Designing a minibinder for an EthD domain protein

The target is an EthD domain-containing protein from Actinomycetes.

Target sequence: MYRMTVIYDHPDDPEAFLRHYREVHAVLTSKMPKLRSYQWGVCEMPDGSTPPHFVVATLDWASKDDALAAMQSPEGQAGAADLGGFTEPDKVRLVFSELTDAV

Starting binder: SESLEETKERIQRELKEKFKNASLEEKERVVREKMEEVFRNQSDASALFELFFVILYVVLKEAPDGESVDLFQVAQKSAKEAYRRRNQ

Predicted structure:
């Protein structure tokens, strides 16, 4: 499994962010080819304090090649373009990892 | 003028070509320069994100496995720095 993790910083308007993400961005992103899982959530600290990041999303493909093909697809490009509708380039961090089962 | 799709194709071609026979240090410089060019020539956030992902795609696709982490980090850092400079 190959994972793209997207880390979003706190936006100026959290309600607008979540509305757009839920109603538009997640729908577009879910259409990427061969996507095996896509989950996102609002970050929390267990003690209720403000976390350092606002939202984390994880997207999994069976392989790196599948993830790269998805990034080049029209669906992947539409997802990338839509980021401009609710966030800014300096408020998004990407991490890619090949997943290893612990056991 | 060049369309966004033509820009994506040109960037992919130029990066792939410049990566041939290049050292890691040279590849890092090329990635930084291309990211700066993108942020200098585009004003629309959606276009910036699309081109940012094109550069990341090329880095992940074309870089040797031992270099891809370093080049990916350079690409993201360069994009953030270029964006901050134009929005100050």
């Amino acid at each position: 499994m190959y994972r793209m993790t997207v880390i979003y910083d706190h936006p100026d308007d959290p309600e607008a962010f979540l509305r757009h993400y839920r109603e538009v961005h997640a729908v577009l992103t879910s259409k990427m080819p061969k996507l095996r899982s896509y989950q996102w959530g609002v970050c929390e600290m267990p003690d209720g304090s403000t976390p350092p990041h606002f939202v984390v999303a994880t997207l999994d493909w069976a392989s790196k090649d599948d993830a790269l093909a998805a990034m080049q697809s029209p669906e992947g490009q539409a997802g990338a373009a839509d980021l401009g509708g609710f966030t800014e380039p300096d408020k998004v961090r990407l991490v890619f990892s090949e997943l290893t089962d612990a056991v | 003028s060049e369309s966004l799709e033509e820009t994506k194709e040109r960037i992919q071609r130029e990066l792939k070509e410049k990566f041939k026979n290049a050292s890691l240090e040279e590849k890092e410089r090329v990635v930084r320069e291309k990211m700066e060019e993108v942020f200098r020539n585009q004003s629309d956030a959606s276009a910036l994100f699309e081109l940012f992902f094109v550069i990341l795609y090329v880095v992940l696709k074309e870089a040797p496995d031992g270099e891809s982490v370093d080049l990916f980090q350079v690409a993201q850092k360069s994009a953030k720095e270029a964006y901050r400079r134009r929005n100050q």

All structures and effects on binding here are computed predictions, not measurements.

Would you keep or drop the first candidate, L60I/Q76V? Drop it; predicted binding suffers badly. On binder helix 3, I60 preserves leucine's contacts with target K64, L68 and F96. On helix 4, however, valine loses Q76's packing and backbone hydrogen bond with target strand residue L94. Valine's side chain cannot hydrogen-bond, making it the likelier culprit.

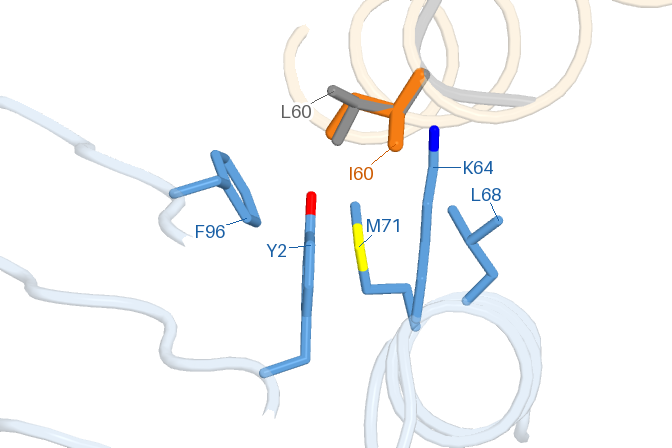
L60I near target K64, L68 and F96, with the old side chain gray, the new one orange and target residues blue. Here and below, any dashes link polar atoms that lie close in one sampled model; the text follows the consensus of the predictions, so the two can differ.

Suppose K61L/Y83H is claimed to beat the incumbent, still the starting design. Do you agree? Disagree; it is predicted to bind worse. Binder position 61, on helix 3, slips away from target L68. On helix 4, the smaller H83 still hydrogen-bonds to target loop residue E88 but no longer packs against it. Either loss could matter.

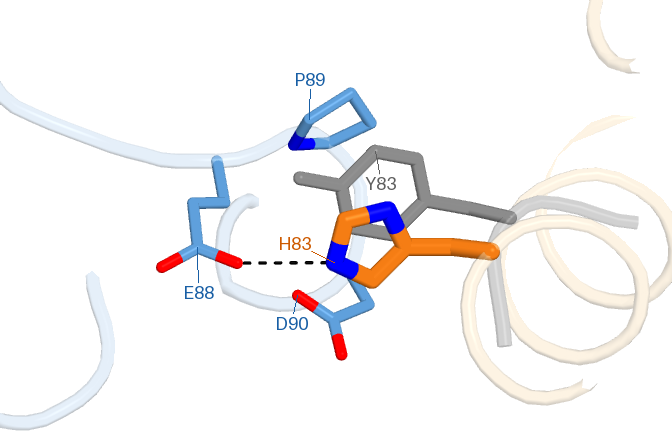
Y83H beside target E88, P89 and D90.

Does L60M/Y83R bind less well than the incumbent? Yes, less well in the prediction. Flexible methionine additionally reaches target Y2 and M71, while arginine forms salt bridges with the acidic E88 and D90. These apparent gains may not repay the loss of tyrosine's packing on target E88 and P89, or the packing lost by binder K61 and Q76.

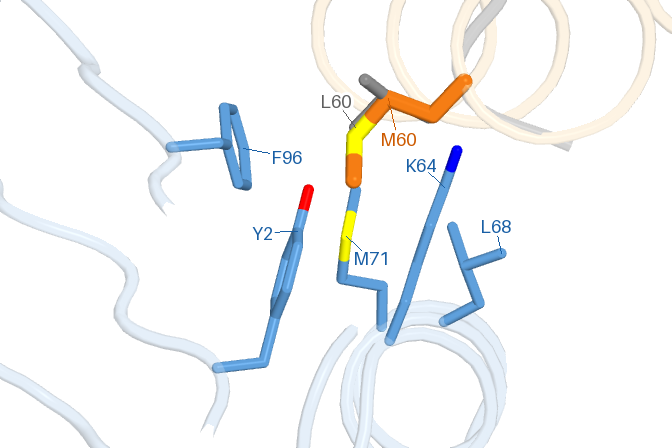
L60M among target Y2, K64, L68, M71 and F96.

Should F49I/D65N be kept? Drop it; modelled binding falls sharply, and no reliable bound arrangement emerges. Binder F49, on helix 3, ordinarily nestles among target L83, G84, T87, E88, P89 and V92, whereas D65, on helix 4, only grazes target K64. Losing the broad aromatic ring is the more plausible cause.

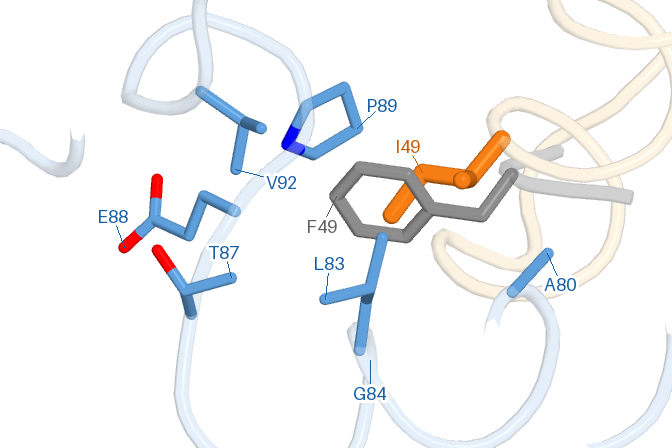
F49I with target L83, G84, T87, E88, P89 and V92.

Would you agree that F49H/F53L is a better binder than the incumbent? Disagree; it is predicted to be far worse. The smaller, polar H49 retains only target L83 and P89. One helical turn along, L53 keeps target A80 and gains M71 but gives up L83 and L94. Both phenylalanines probably cover greasy surface that their replacements cannot.

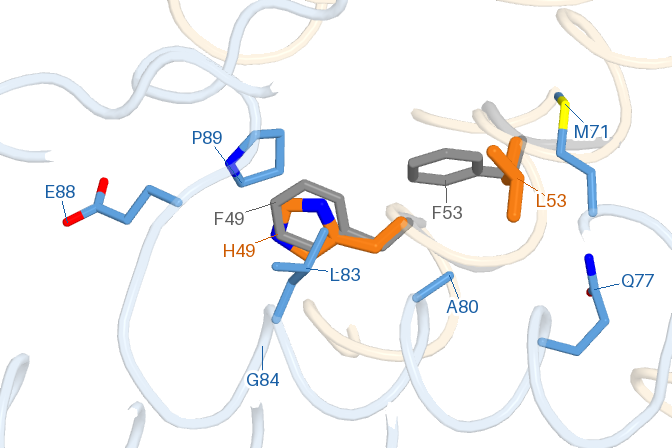
F49H/F53L near target M71, A80, L83 and P89.

Is S46L/Q76I a weaker binder than the incumbent? Yes, much weaker by prediction, and the model cannot place it with confidence. Binder S46, on helix 3, normally hydrogen-bonds to the backbone of target A81, as Q76 does to L94. Hydrocarbon side chains can make neither bond, which may explain the collapse.

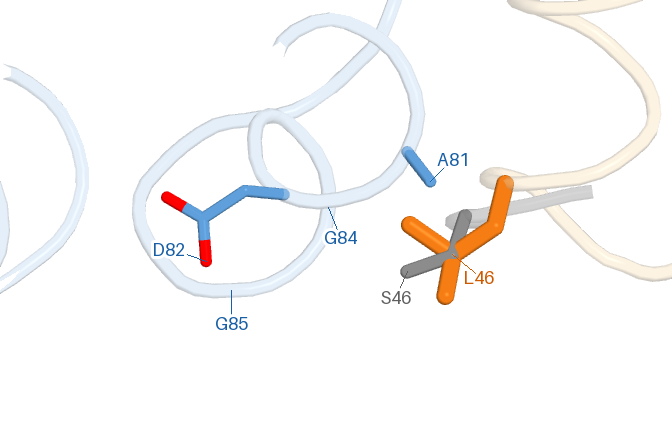
S46L beside target A81, D82 and G84.

Would you keep F49L/K80Q? Drop it; computed binding suffers heavily. Leucine, like histidine, holds only target L83 and P89, suggesting that hydrophobicity alone is insufficient at binder position 49. On helix 4, Q80 packs against target D90, which lysine merely brushed, but binder L60 loses its hydrogen bond to target K64.

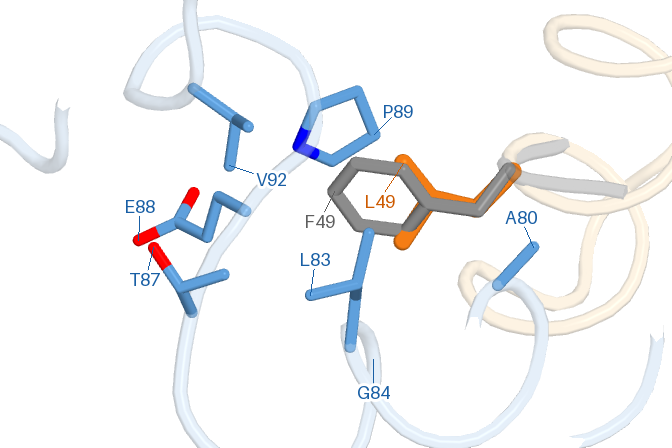
F49L among target L83, G84, P89 and V92.

The next claim is that Q12I/A45L outperforms the incumbent. Agree or disagree? Disagree; predicted binding is about equal, so the incumbent stays. On binder helix 1, isoleucine forfeits a hydrogen bond to target Q72. On helix 3, leucine reaches target P89, where alanine only skimmed G84. The effects may cancel, or both may be small.

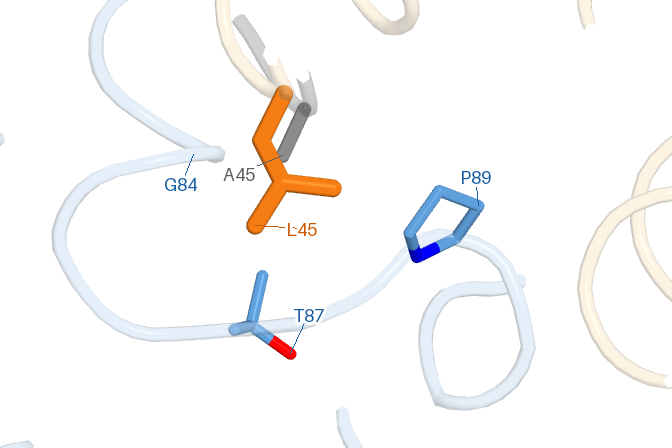
A45L near target G84, T87 and P89.

Does K61M/F72Y bind less well than the incumbent? Yes, the prediction is weaker. Methionine packs on target L68 as lysine did. Binder F72, on helix 4, rests against target L94 and F96, but tyrosine hardly meets either. Its added hydroxyl may suit this nonpolar strand surface poorly.

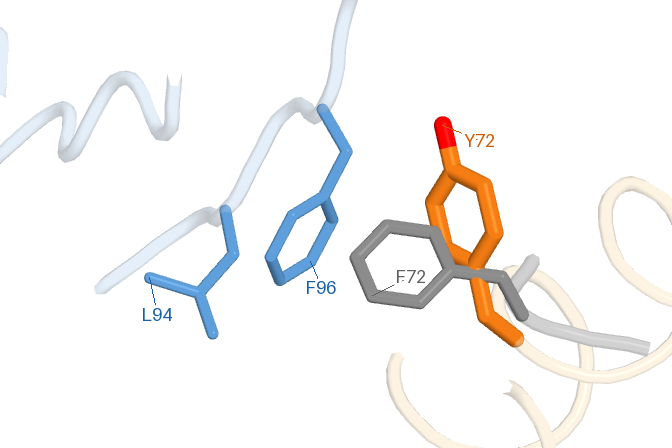
F72Y beside target L94 and F96.

Is K8Q/Q76H one to keep or drop? Drop it; expected binding declines steeply. On binder helix 1, Q8 loses lysine's hydrogen bond to target Q77. Histidine preserves the backbone bond to target L94 and adds packing on R93. The contacts do not readily explain so large a fall.

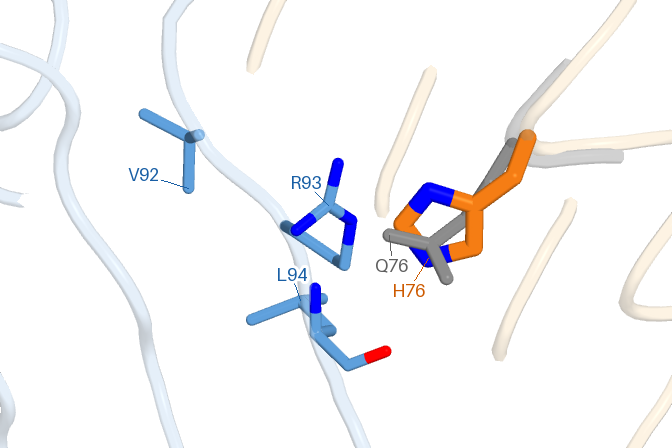
Q76H with target V92, R93 and L94.

Do you agree that Q76F/K80Y betters the incumbent? Disagree; it is modelled as a far worse binder. Phenylalanine lies against target R93 and L94, and tyrosine against D90, but the hydrogen bond to the L94 backbone disappears. Extra aromatic bulk seems a poor substitute for a polar partner along this strand.

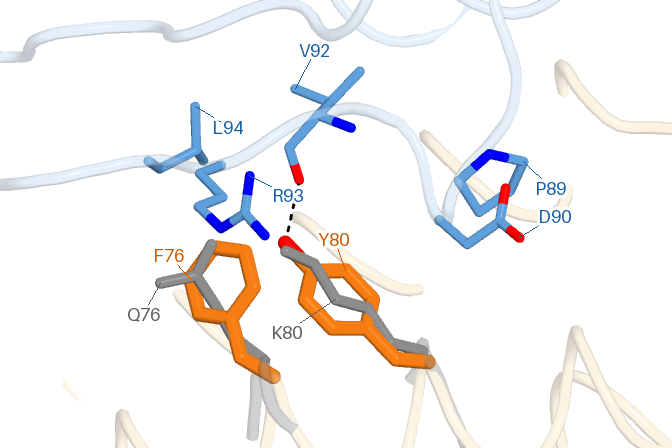
Q76F/K80Y near target D90, R93 and L94.

Does K8H/Y83F bind less well than the incumbent? Yes, less well as computed. Binder F83 keeps tyrosine's packing on target E88, P89 and D90 but lacks the hydroxyl that bonds to E88. Histidine also lets go of target Q77, so the cost cannot be assigned to either lost hydrogen bond alone.

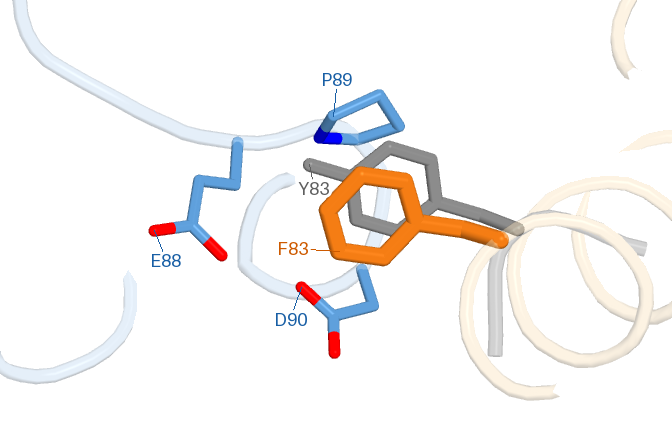
Y83F against target E88, P89 and D90.

Would you keep or drop F49H/K80A? Drop it; predicted binding is much poorer. Histidine touches target L83, G84 and P89 but misses T87, E88 and V92. Binder A80 contacts target D90, while hydrogen bonds to target Q72 and K64 vanish elsewhere. The steep losses shared by all the F49 replacements suggest that this phenylalanine is an anchor.

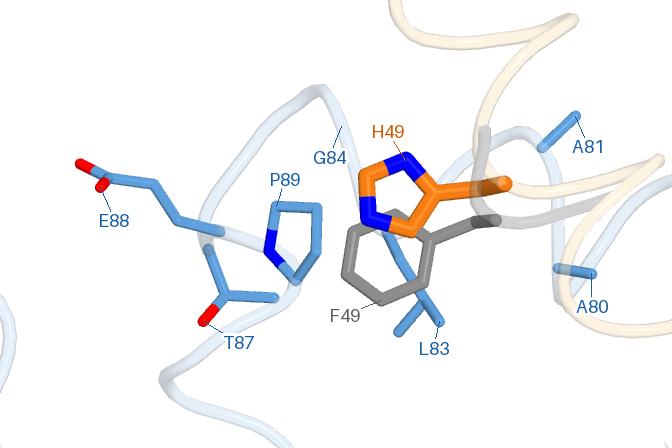
F49H near target L83, G84, T87, E88 and P89.

Suppose S46A/E50A is said to bind better than the incumbent. Do you agree? Disagree; modelled binding is worse. Both positions on binder helix 3 face target A81. A46 still packs there but cannot hydrogen-bond to its backbone, and A50 makes no lasting contact. Trimming both probably loosens the hold on this target helix.

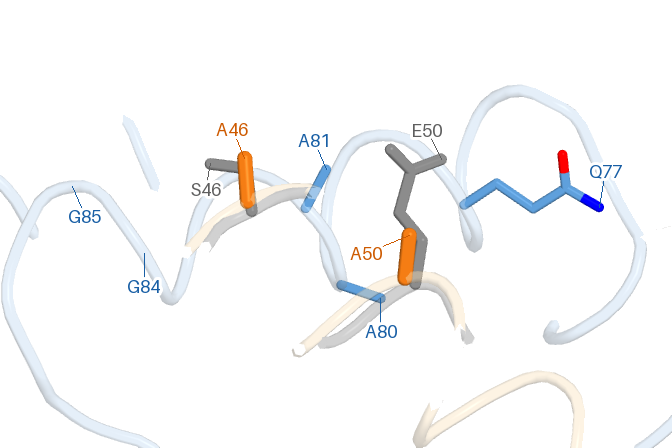
S46A/E50A near target A80, A81 and G84.

Is Q76N/Y83W weaker than the incumbent? Yes, it is predicted to be weaker. Tryptophan reproduces tyrosine's packing on the target loop and its hydrogen bond to E88. The shorter asparagine has no stable target contact in this candidate, so losing L94 is the visible explanation, though tryptophan's bulk could contribute.

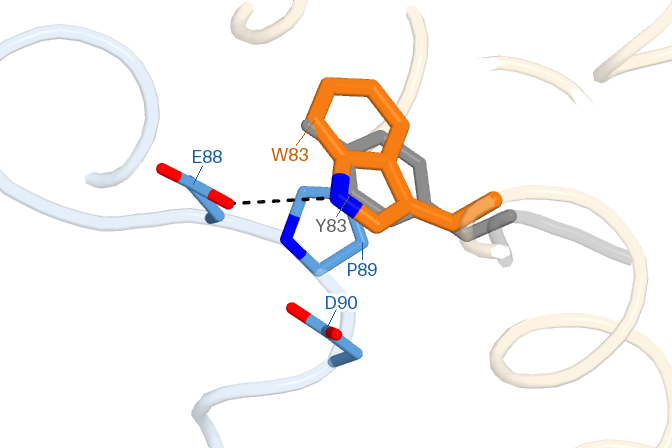
Y83W beside target E88, P89 and D90.

Should A45K/Q73E be kept or dropped? Keep it; predicted binding improves, and this becomes the incumbent. Where alanine scarcely reached target G84, lysine hydrogen-bonds to the backbone of G84 and T87 and forms a salt bridge with E88. Binder position 73, on helix 4, goes from no stable contact to a salt bridge with target R93, and binder D65 now pairs with target K64. Complementary charges plausibly help, although neither mutation is tested alone.

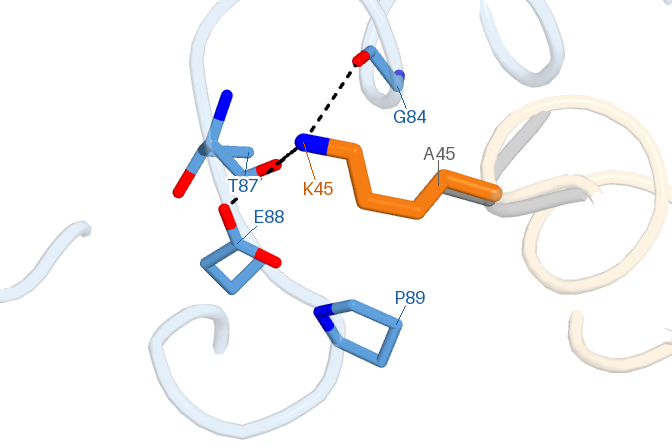
A45K with target G84, T87, E88 and P89.

The claim now is that adding S46V/Y83D improves on the incumbent. Agree or disagree? Disagree; computed binding worsens. Valine packs on target A81 without serine's hydrogen bond. Aspartate bonds to the backbone of target D90 but puts a negative charge near E88. That likely repulsion and the lost bonds may outweigh binder K80's new backbone bonds to target D90 and V92.

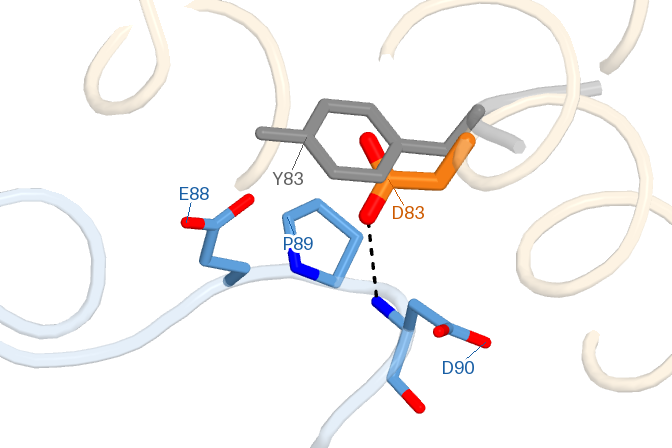
Y83D near target E88, P89 and D90.

Does adding F72I/Q76N make the incumbent bind less well? No, it is predicted to bind better, and both mutations are kept. Isoleucine holds target F96 but releases L94. Asparagine, unlike in Q76N/Y83W, hydrogen-bonds to the L94 backbone, and it packs on R93. Binder L48, F53 and L56 gain contacts with target P89, M4 and F96, respectively. The smaller pair may let the binder settle closer, though their separate contributions are unknown.

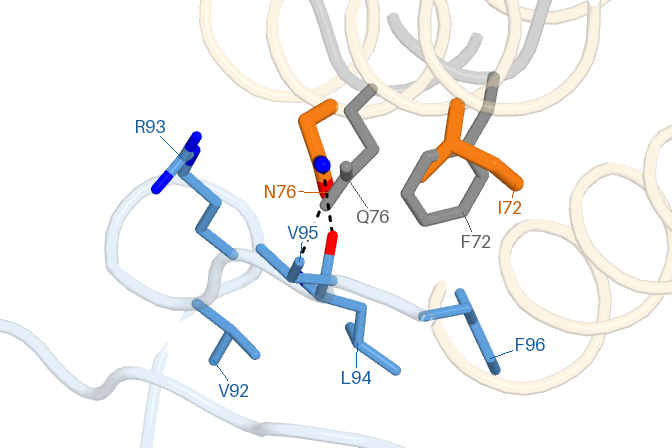
F72I/Q76N along target R93, L94 and F96.

The best design overall carries A45K/F72I/Q73E/Q76N. It has a confidently modelled interface and is predicted to bind far better than the starting binder.

Final binder: SESLEETKERIQRELKEKFKNASLEEKERVVREKMEEVFRNQSDKSALFELFFVILYVVLKEAPDGESVDLIEVANKSAKEAYRRRNQ

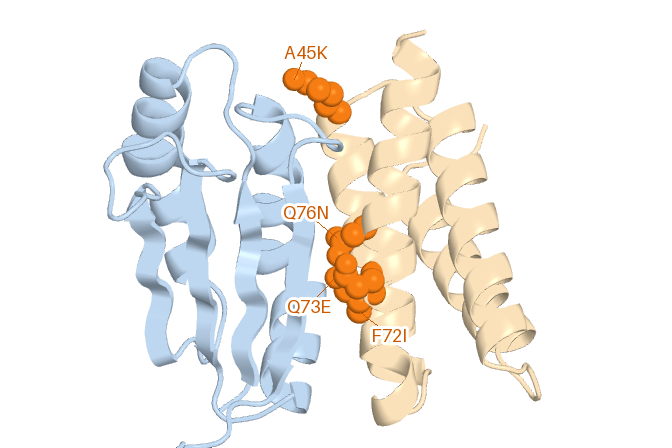
The final complex, with the target pale blue, the binder pale orange and side chains that differ from the start shown as orange spheres.

Because the mutations come in pairs, lessons about single positions are inferences. The predictions favor a nonpolar core on binder helix 3: phenylalanine at 49 against the target surface from L83 to V92, phenylalanine at 53 against M4, A80, L83 and L94, and leucine at 60 against L68, M71 and F96. On helix 4, isoleucine at 72 suits target F96 when paired with asparagine at 76.

Around that core, they favor precise polar partners: binder S46 for the backbone of target A81, an amide at 76 for the backbone of L94, and tyrosine at 83 for the loop around E88. Binder K45 and E73 supply opposite charges for target E88 and R93, and K8 is best left bonding to target Q77.

The predictions argue against shrinking binder F49, making 46 or 76 nonpolar, putting a ring at 76 or tyrosine at 72, and placing an acid beside target E88. Added contacts appear to be little help when they come at the expense of the aromatic core or those backbone hydrogen bonds.